A nanobody against MbtK: review of a computational design

The binder starts out covering a mixed surface on lysine N-acyltransferase MbtK from Actinomycetes. At its center are strands that offer both polar groups and room for hydrophobic packing, bordered by charged helices and a proline-rich stretch. The binder is a 120-residue nanobody (VHH). All structures and binding changes described here are a model's predictions, and none was observed in an experiment.

Target sequence, possibly one domain of the protein: MALTFRPLTRDDFPLLTTWLEEPRVKRWWNHETNPEAVERDFGPGTRGEEPGEDLVVLLGDRPIGLLQRSVIRDYPEEYARFSAHVDVPPGAVELDYLIGDPDLRGRGLGTRLITVNAANVASWRAVEKAGLTFLTEGDMPPDNPIDDPLHRIHRIDRPAHNSPG

Starting nanobody: QVQLQESGGGSVQAGGSLRLSCVASGSVSSINYMDWYRQAPGKQRELVAGITSEGGTYYGDFVKGRFTISRDNAKNTVYLQMDSLKPEDTAVYYCAAVTPGTLIRYRSYWGHGTQVTVSS

The predicted pose of the binder on its target:
């Protein structure tokens, strides 16, 4: 079965809540999961009111996770956080996901960046297996306030000429 | 809604010290962390320091131990102690309160900024 993607809709919010409440997810992201918070945080994206994209990840017909991608410079806070540690080219995209391990190679245009808490070894190993190269470490605000702020920053550029596109 | 008020900016000679304060009011219970940013004319806004609701601290690379962030939860106030100031630290310093958002997208509330000027 192959991974496919579709836009997040409001009908997905009960499933999204279930994912956010899983202990493994809550450990690193610590999102509020009451209906008002989920609507506040994810509702604007379902109405096209955010420049970034929220995508449901499907294995066959089964929803298995969420992929979020955003042009970093469209979000001034993220731009400032990345710029403290790395050069952020115009159009560079940040990716993040819960559950699922999307193939990031060949998936779009230009530079892609992802940050992972350095203590989350399973996550950054998965990012490296997906083809992103370790670039540097730096302190960034953790999603869960209890965590150490050290993060790994990983990057992938356009494939080389002889790579599949 | 969260409102933020910075104070403590001013002029100082190189090598000197300043202490910035940021008082949060409004819906303060939802704040995950509070940050200090700075922006000099013609430059990009950059992260200086931040502190989580659990007391974890983080700093931009240029700080190199010269600045210390702290907080007083009873007063909903965050402080930035700035020591060994250099002329390149001259900027408007902004407080930001960051509330939960999506995976990579946060909701931030910003203060009006306070000017720090460091003379040679």

Numbering is sequential along each chain rather than by an antibody scheme. Mutations are always in the binder, and each round is made from and compared with the current lead, initially the starting design.

In the starting model, the binder's CDR3 lies against the strands around target Q68. CDR1 reaches target R81, and both CDR1 and CDR2 touch the proline-rich stretch around target P141 and P145. The framework adds contacts near target E77 and A80.

Round 1 makes Y58L+L103T+R105K, and the calculation disfavors it. In the lead, Y58 rests on target D139, P141, P142 and P149, L103 packs against target W29, Q68 and D96, and R105 forms a salt bridge with target D54 and a hydrogen bond to target S70. The variant has no reliable placement on the target, so its contacts are unknown. Threonine offers less hydrophobic surface than leucine, and lysine has fewer hydrogen-bond donors than arginine, but no single mutation can be blamed.

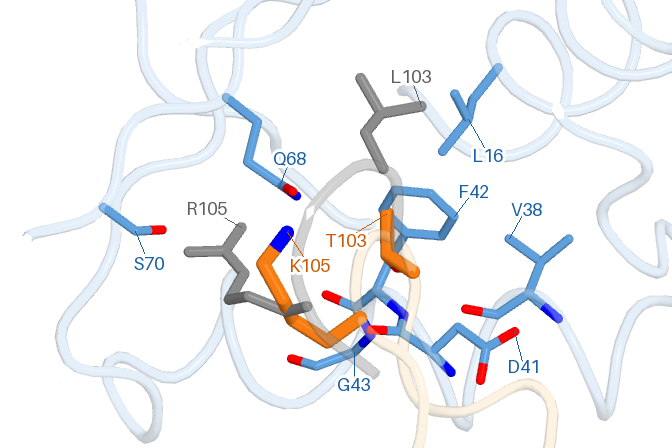
L103T and R105K laid onto the earlier pose near target F42, Q68 and S70, with old side chains gray, new ones orange and target residues blue. The close-ups each come from a single predicted structure, whose polar contacts are dashed; the text counts only contacts that most of the models share.

Y33L+T57I+R105M, in round 2, is also disfavored. Leucine lacks the hydroxyl with which Y33 bonds to target R81, and methionine lacks the charge that pairs R105 with target D54, while T57 only grazes target P149. No dependable complex emerges. Losing those polar interactions is a plausible cause, though the three mutations are not separated.

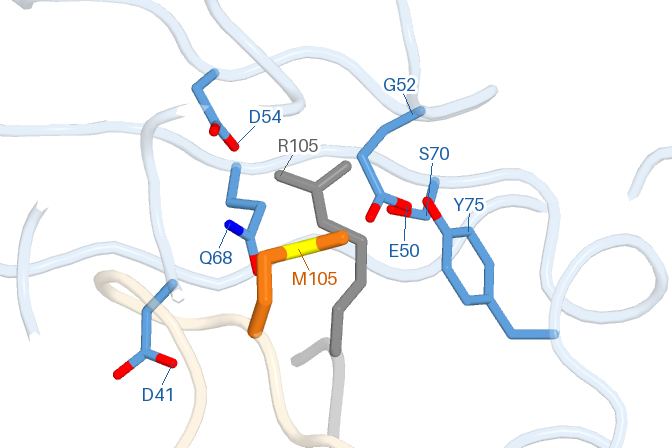
R105M laid onto the earlier pose, with target D54, Q68, S70 and Y75.

Round 3 tests P100L alone, and the calculation prefers the current lead. P100, in CDR3, only brushes target R40 and D41, yet the leucine variant finds no settled binding position. Such light contact does not explain the result. Proline restricts the backbone and may help shape the loop.

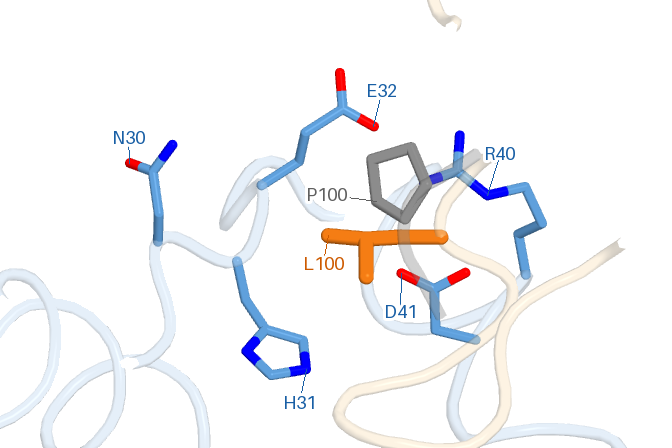
P100L laid onto the earlier pose beside target H31, R40 and D41.

In round 4, the CDR1 mutation N32S is disfavored by the calculation. N32 packs against target P145, and with serine the model cannot place the binder with confidence. The shorter side chain may cover the proline less well, although that is only an inference.

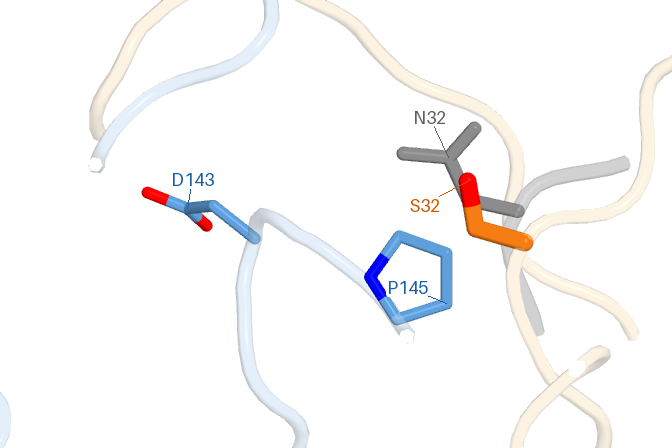
N32S with target D143 and P145.

Round 5 brings G101N, which the calculation disfavors. G101, in CDR3, hydrogen-bonds to target H31 through its backbone, and the variant's placement is too uncertain to read. Asparagine could in principle keep that bond, so the contacts leave the result unexplained.

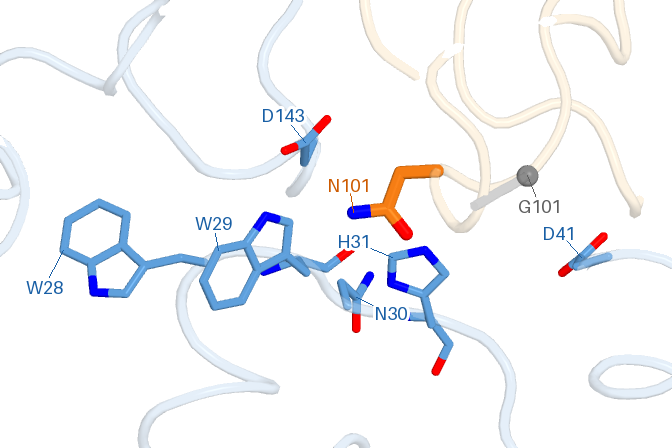
G101N laid onto the earlier pose near target W29, H31 and D41.

The calculation goes against T52W in round 6. T52, in CDR2, packs on target P142 and P145 and hydrogen-bonds to the backbone of the latter. Tryptophan removes the hydroxyl and adds a large ring, and no credible arrangement results. The ring may be hard to accommodate here.

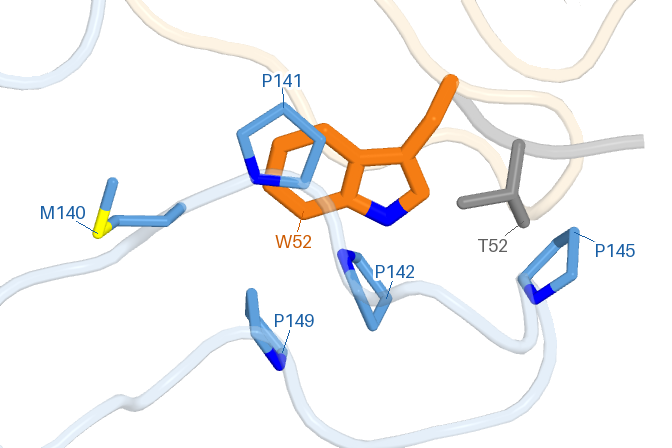
T52W with target P141, P142, P145 and P149.

Round 7 combines Y33E+D35Q+Y58V and is disfavored. It alters two CDR1 partners of target R81, the hydrogen-bonding Y33 and the salt-bridging D35, and shrinks the side chain that CDR2 lays on the target's prolines. The model gives no trustworthy complex. Moving the negative charge to position 33 does not appear to compensate, but the individual effects are unknown.

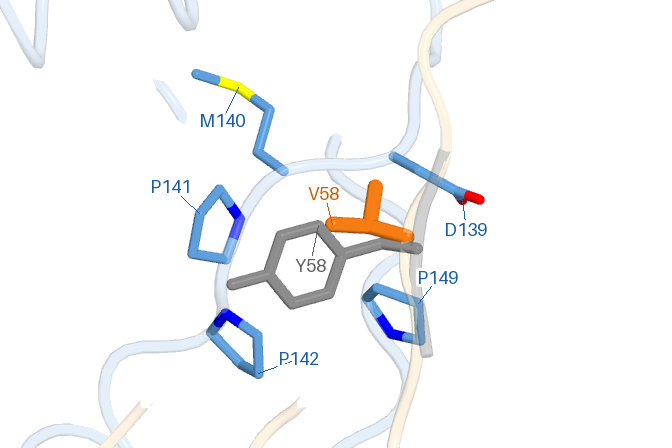
Y58V laid onto the earlier pose, with target D139, P141, P142 and P149.

N32K+G101R, in round 8, is favored by the calculation. K32 packs on target P145 as the asparagine did. Where G101 had only a backbone bond to target H31, R101 packs on target D41, hydrogen-bonds to its backbone and forms a salt bridge with target E50. Further along CDR3, L103 gains contact with target L98, I104 with target L95, and R105 with the backbone of target E53.

A long, positive side chain suits this acidic patch, which could explain why arginine fares differently from the short, neutral asparagine. The contacts point toward G101R, but it is not tested without N32K. Both are carried forward in the new lead.

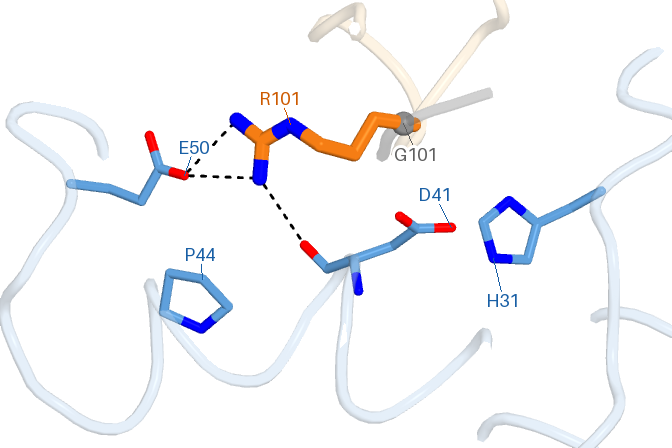
G101R with target H31, D41, P44 and E50.

Round 9 introduces L103Y, and the calculation strongly disfavors it. In the current lead, L103 nestles among target W29, L66, Q68, D96, Y97 and L98, with a backbone hydrogen bond to Q68. With tyrosine the binder has no well-defined position. The likely reading is a snug, largely hydrophobic pocket that fits leucine better than a longer, rigid ring with a polar tip.

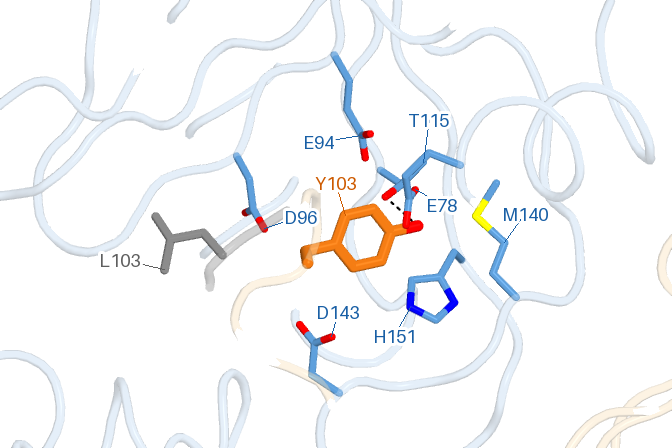
L103Y with target E78, E94, D96 and D143.

Y58I+L103W+I104E is heavily disfavored in round 10. It removes the Y58 ring, puts a still larger aromatic at 103, and replaces I104, which packs along target Q68, R69, E94, L95 and D96. The model yields no reliable complex. Crowding at 103 would agree with round 9, and glutamate at 104 could be repelled by target E94 and D96, but neither effect is isolated.

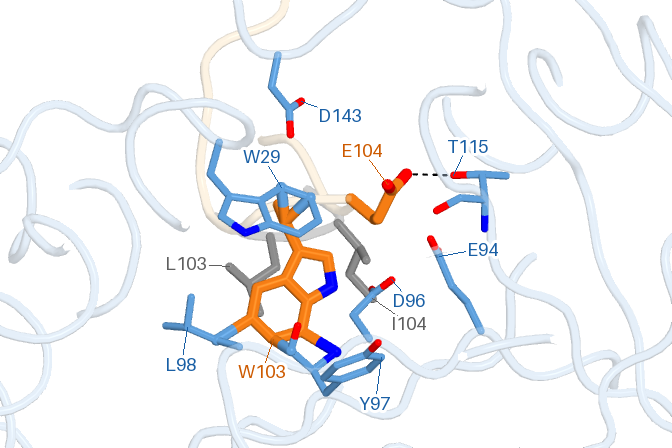
L103W and I104E with target W29, E94, D96, Y97 and L98.

Round 11 makes V98G, which the calculation disfavors by a wide margin. V98, at the base of CDR3, has no steady contact with the target, yet without its side chain the binder cannot be placed reliably. The cause may be internal, since glycine removes packing and loosens the backbone that supports the loop.

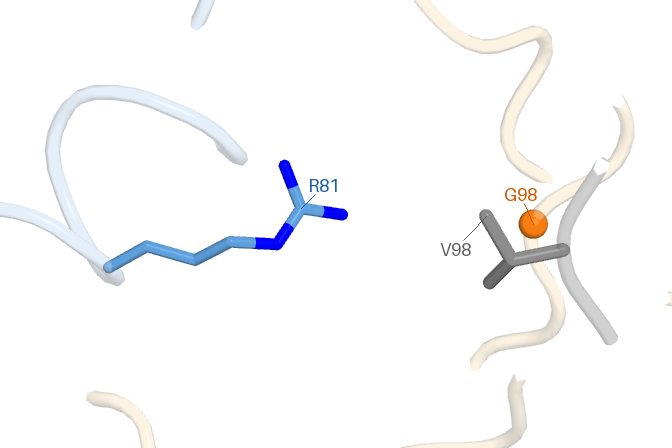
V98G with target R81.

In round 12 the calculation favors V28I+T52Q+V98I, and the binder shifts on the target. Position 28, in CDR1, makes no steady contact before or after. Q52 gives up threonine's contacts with target P142 and P145, while I98 reaches target R81, which valine did not. Binder Y33 and Y58 now pack on R81 too, and D35 forms a salt bridge with it, as in the starting design. Meanwhile K32 leaves target P145, Y33 leaves target P141, and framework Y37 leaves target A80.

The binder thus trades contacts on the prolines for a cluster around target R81, whose long side chain offers both packing surface and charge. No mutation can take sole credit, and all three pass into the current lead.

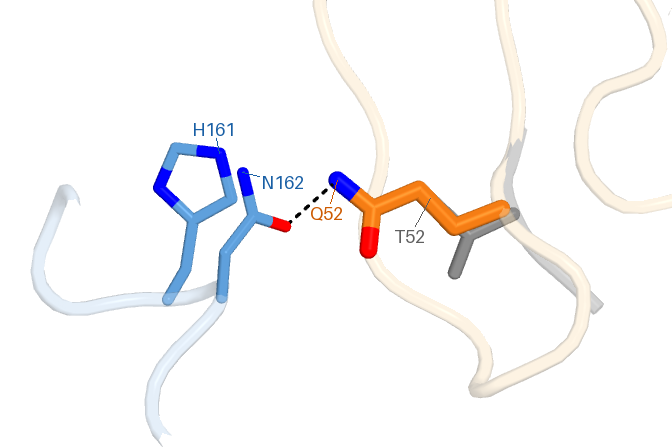
T52Q near target H161 and N162, with the old binder laid onto the new pose.

Round 13 tries I104Y+R105L, and it is strongly disfavored by the calculation. I104 lies along the target's strands, while R105 pairs with target D54 and hydrogen-bonds to target S70, Y75 and the backbones of E53 and R69. The variant has no dependable pose. Leucine cannot supply that polar network, and tyrosine may crowd position 104, so either could be responsible.

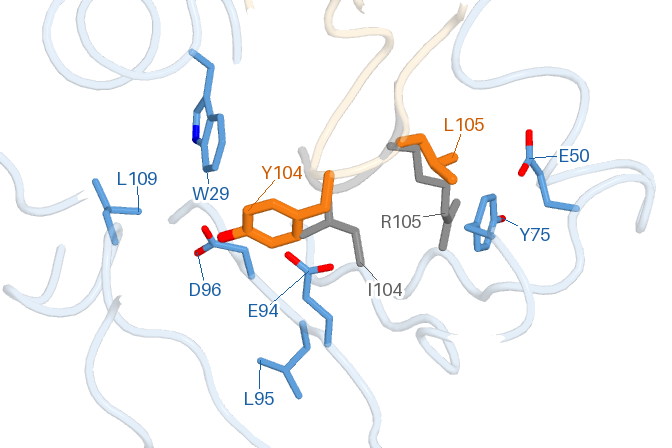
I104Y and R105L laid onto the earlier pose near target Y75, E94, L95 and D96.

The calculation weighs heavily against Y33N+Q52Y+I104L in round 14, where the binder shifts again. L104 keeps the same contacts as isoleucine. N33 packs on target P141 instead of R81, and Y52 touches target P149 where glutamine had no steady partner. Binder T102 gains a backbone bond to target H31, but D35 and Y58 lose target R81, and framework L47 loses target A80. This suggests that renewed proline contacts are a poor exchange for the R81 cluster, though the mutation that drives the move is not identified.

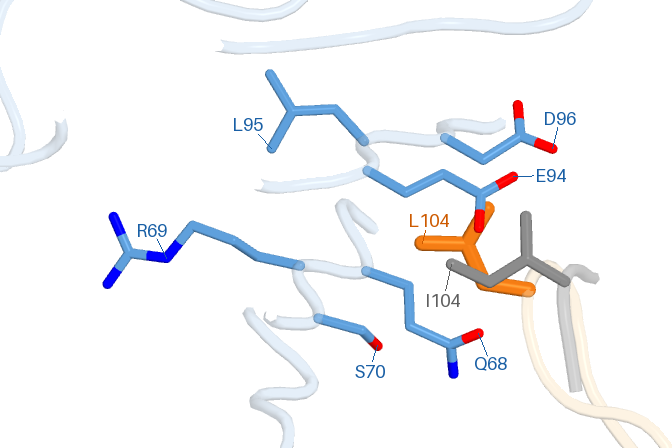
I104L with target Q68, R69, E94, L95 and D96.

T102A+R107E, in round 15, is sharply disfavored. T102 packs on target D41 and F42 and hydrogen-bonds to target Q68, a bond that alanine's side chain cannot make. R107 forms a salt bridge with target D41 but sits close to the like-charged target R40. Reversing its charge could relieve one repulsion while creating another. With no convincing complex to inspect, the two effects cannot be untangled.

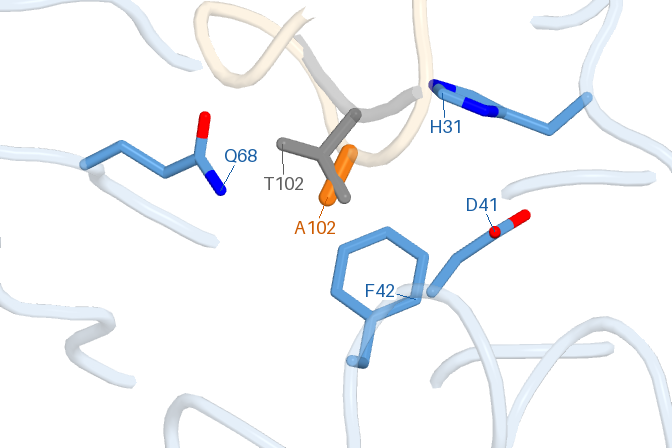
T102A with target H31, D41, F42 and Q68.

Round 16 makes Q52D, and the calculation favors it, so it becomes the current lead. Neither glutamine nor aspartate holds a steady contact with the target, and the contacts therefore do not explain the gain. An effect on CDR2 shape or longer-range electrostatics is possible.

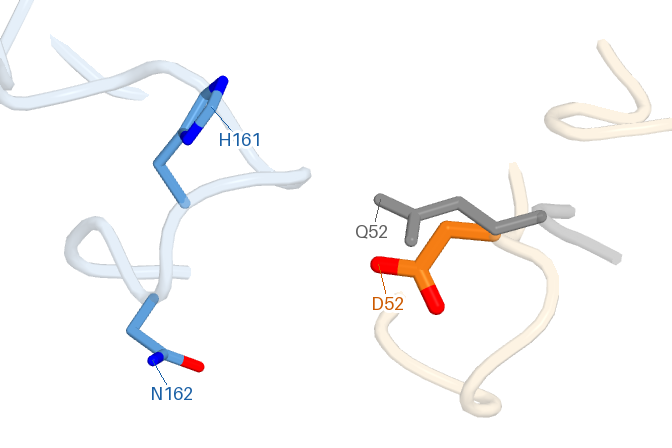
Q52D with target H161 and N162.

The best design overall is this lead, V28I+N32K+T52D+V98I+G101R relative to the start. Its interface is modelled with confidence, and the calculation favors it greatly over the starting nanobody.

Final sequence: QVQLQESGGGSVQAGGSLRLSCVASGSISSIKYMDWYRQAPGKQRELVAGIDSEGGTYYGDFVKGRFTISRDNAKNTVYLQMDSLKPEDTAVYYCAAITPRTLIRYRSYWGHGTQVTVSS

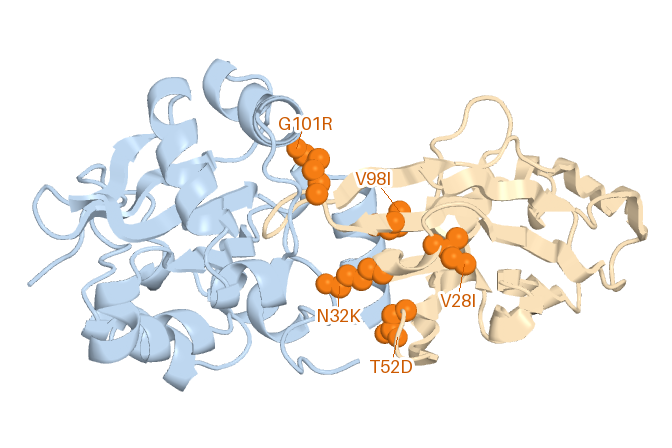
The whole final complex, with the target pale blue, the binder pale orange and side chains that differ from the start as orange spheres.

For this target, the predictions favor a CDR3 that fits closely against the strands around target Q68. That means leucine at binder 103 for the pocket by target W29 and L98, an aliphatic side chain such as isoleucine at 104, and a small hydrogen-bonding residue like threonine at 102. Arginines at binder 101, 105 and 107 meet target E50, D54 and D41 respectively. They also favor a second anchor around target R81, with an acid at binder 35, tyrosines at 33 and 58, and isoleucine at 98. Aspartate is the preferred residue of those tried at 52, despite having no steady partner.

The predictions argue against aromatics at binder 103 or 52, glycine at 98, leucine in place of P100, and trading the target R81 cluster for contacts with the prolines. Every variant replacing binder R105 or Y58 is disfavored as well, although each carries other mutations, so the case for keeping those two rests partly on their modelled contacts.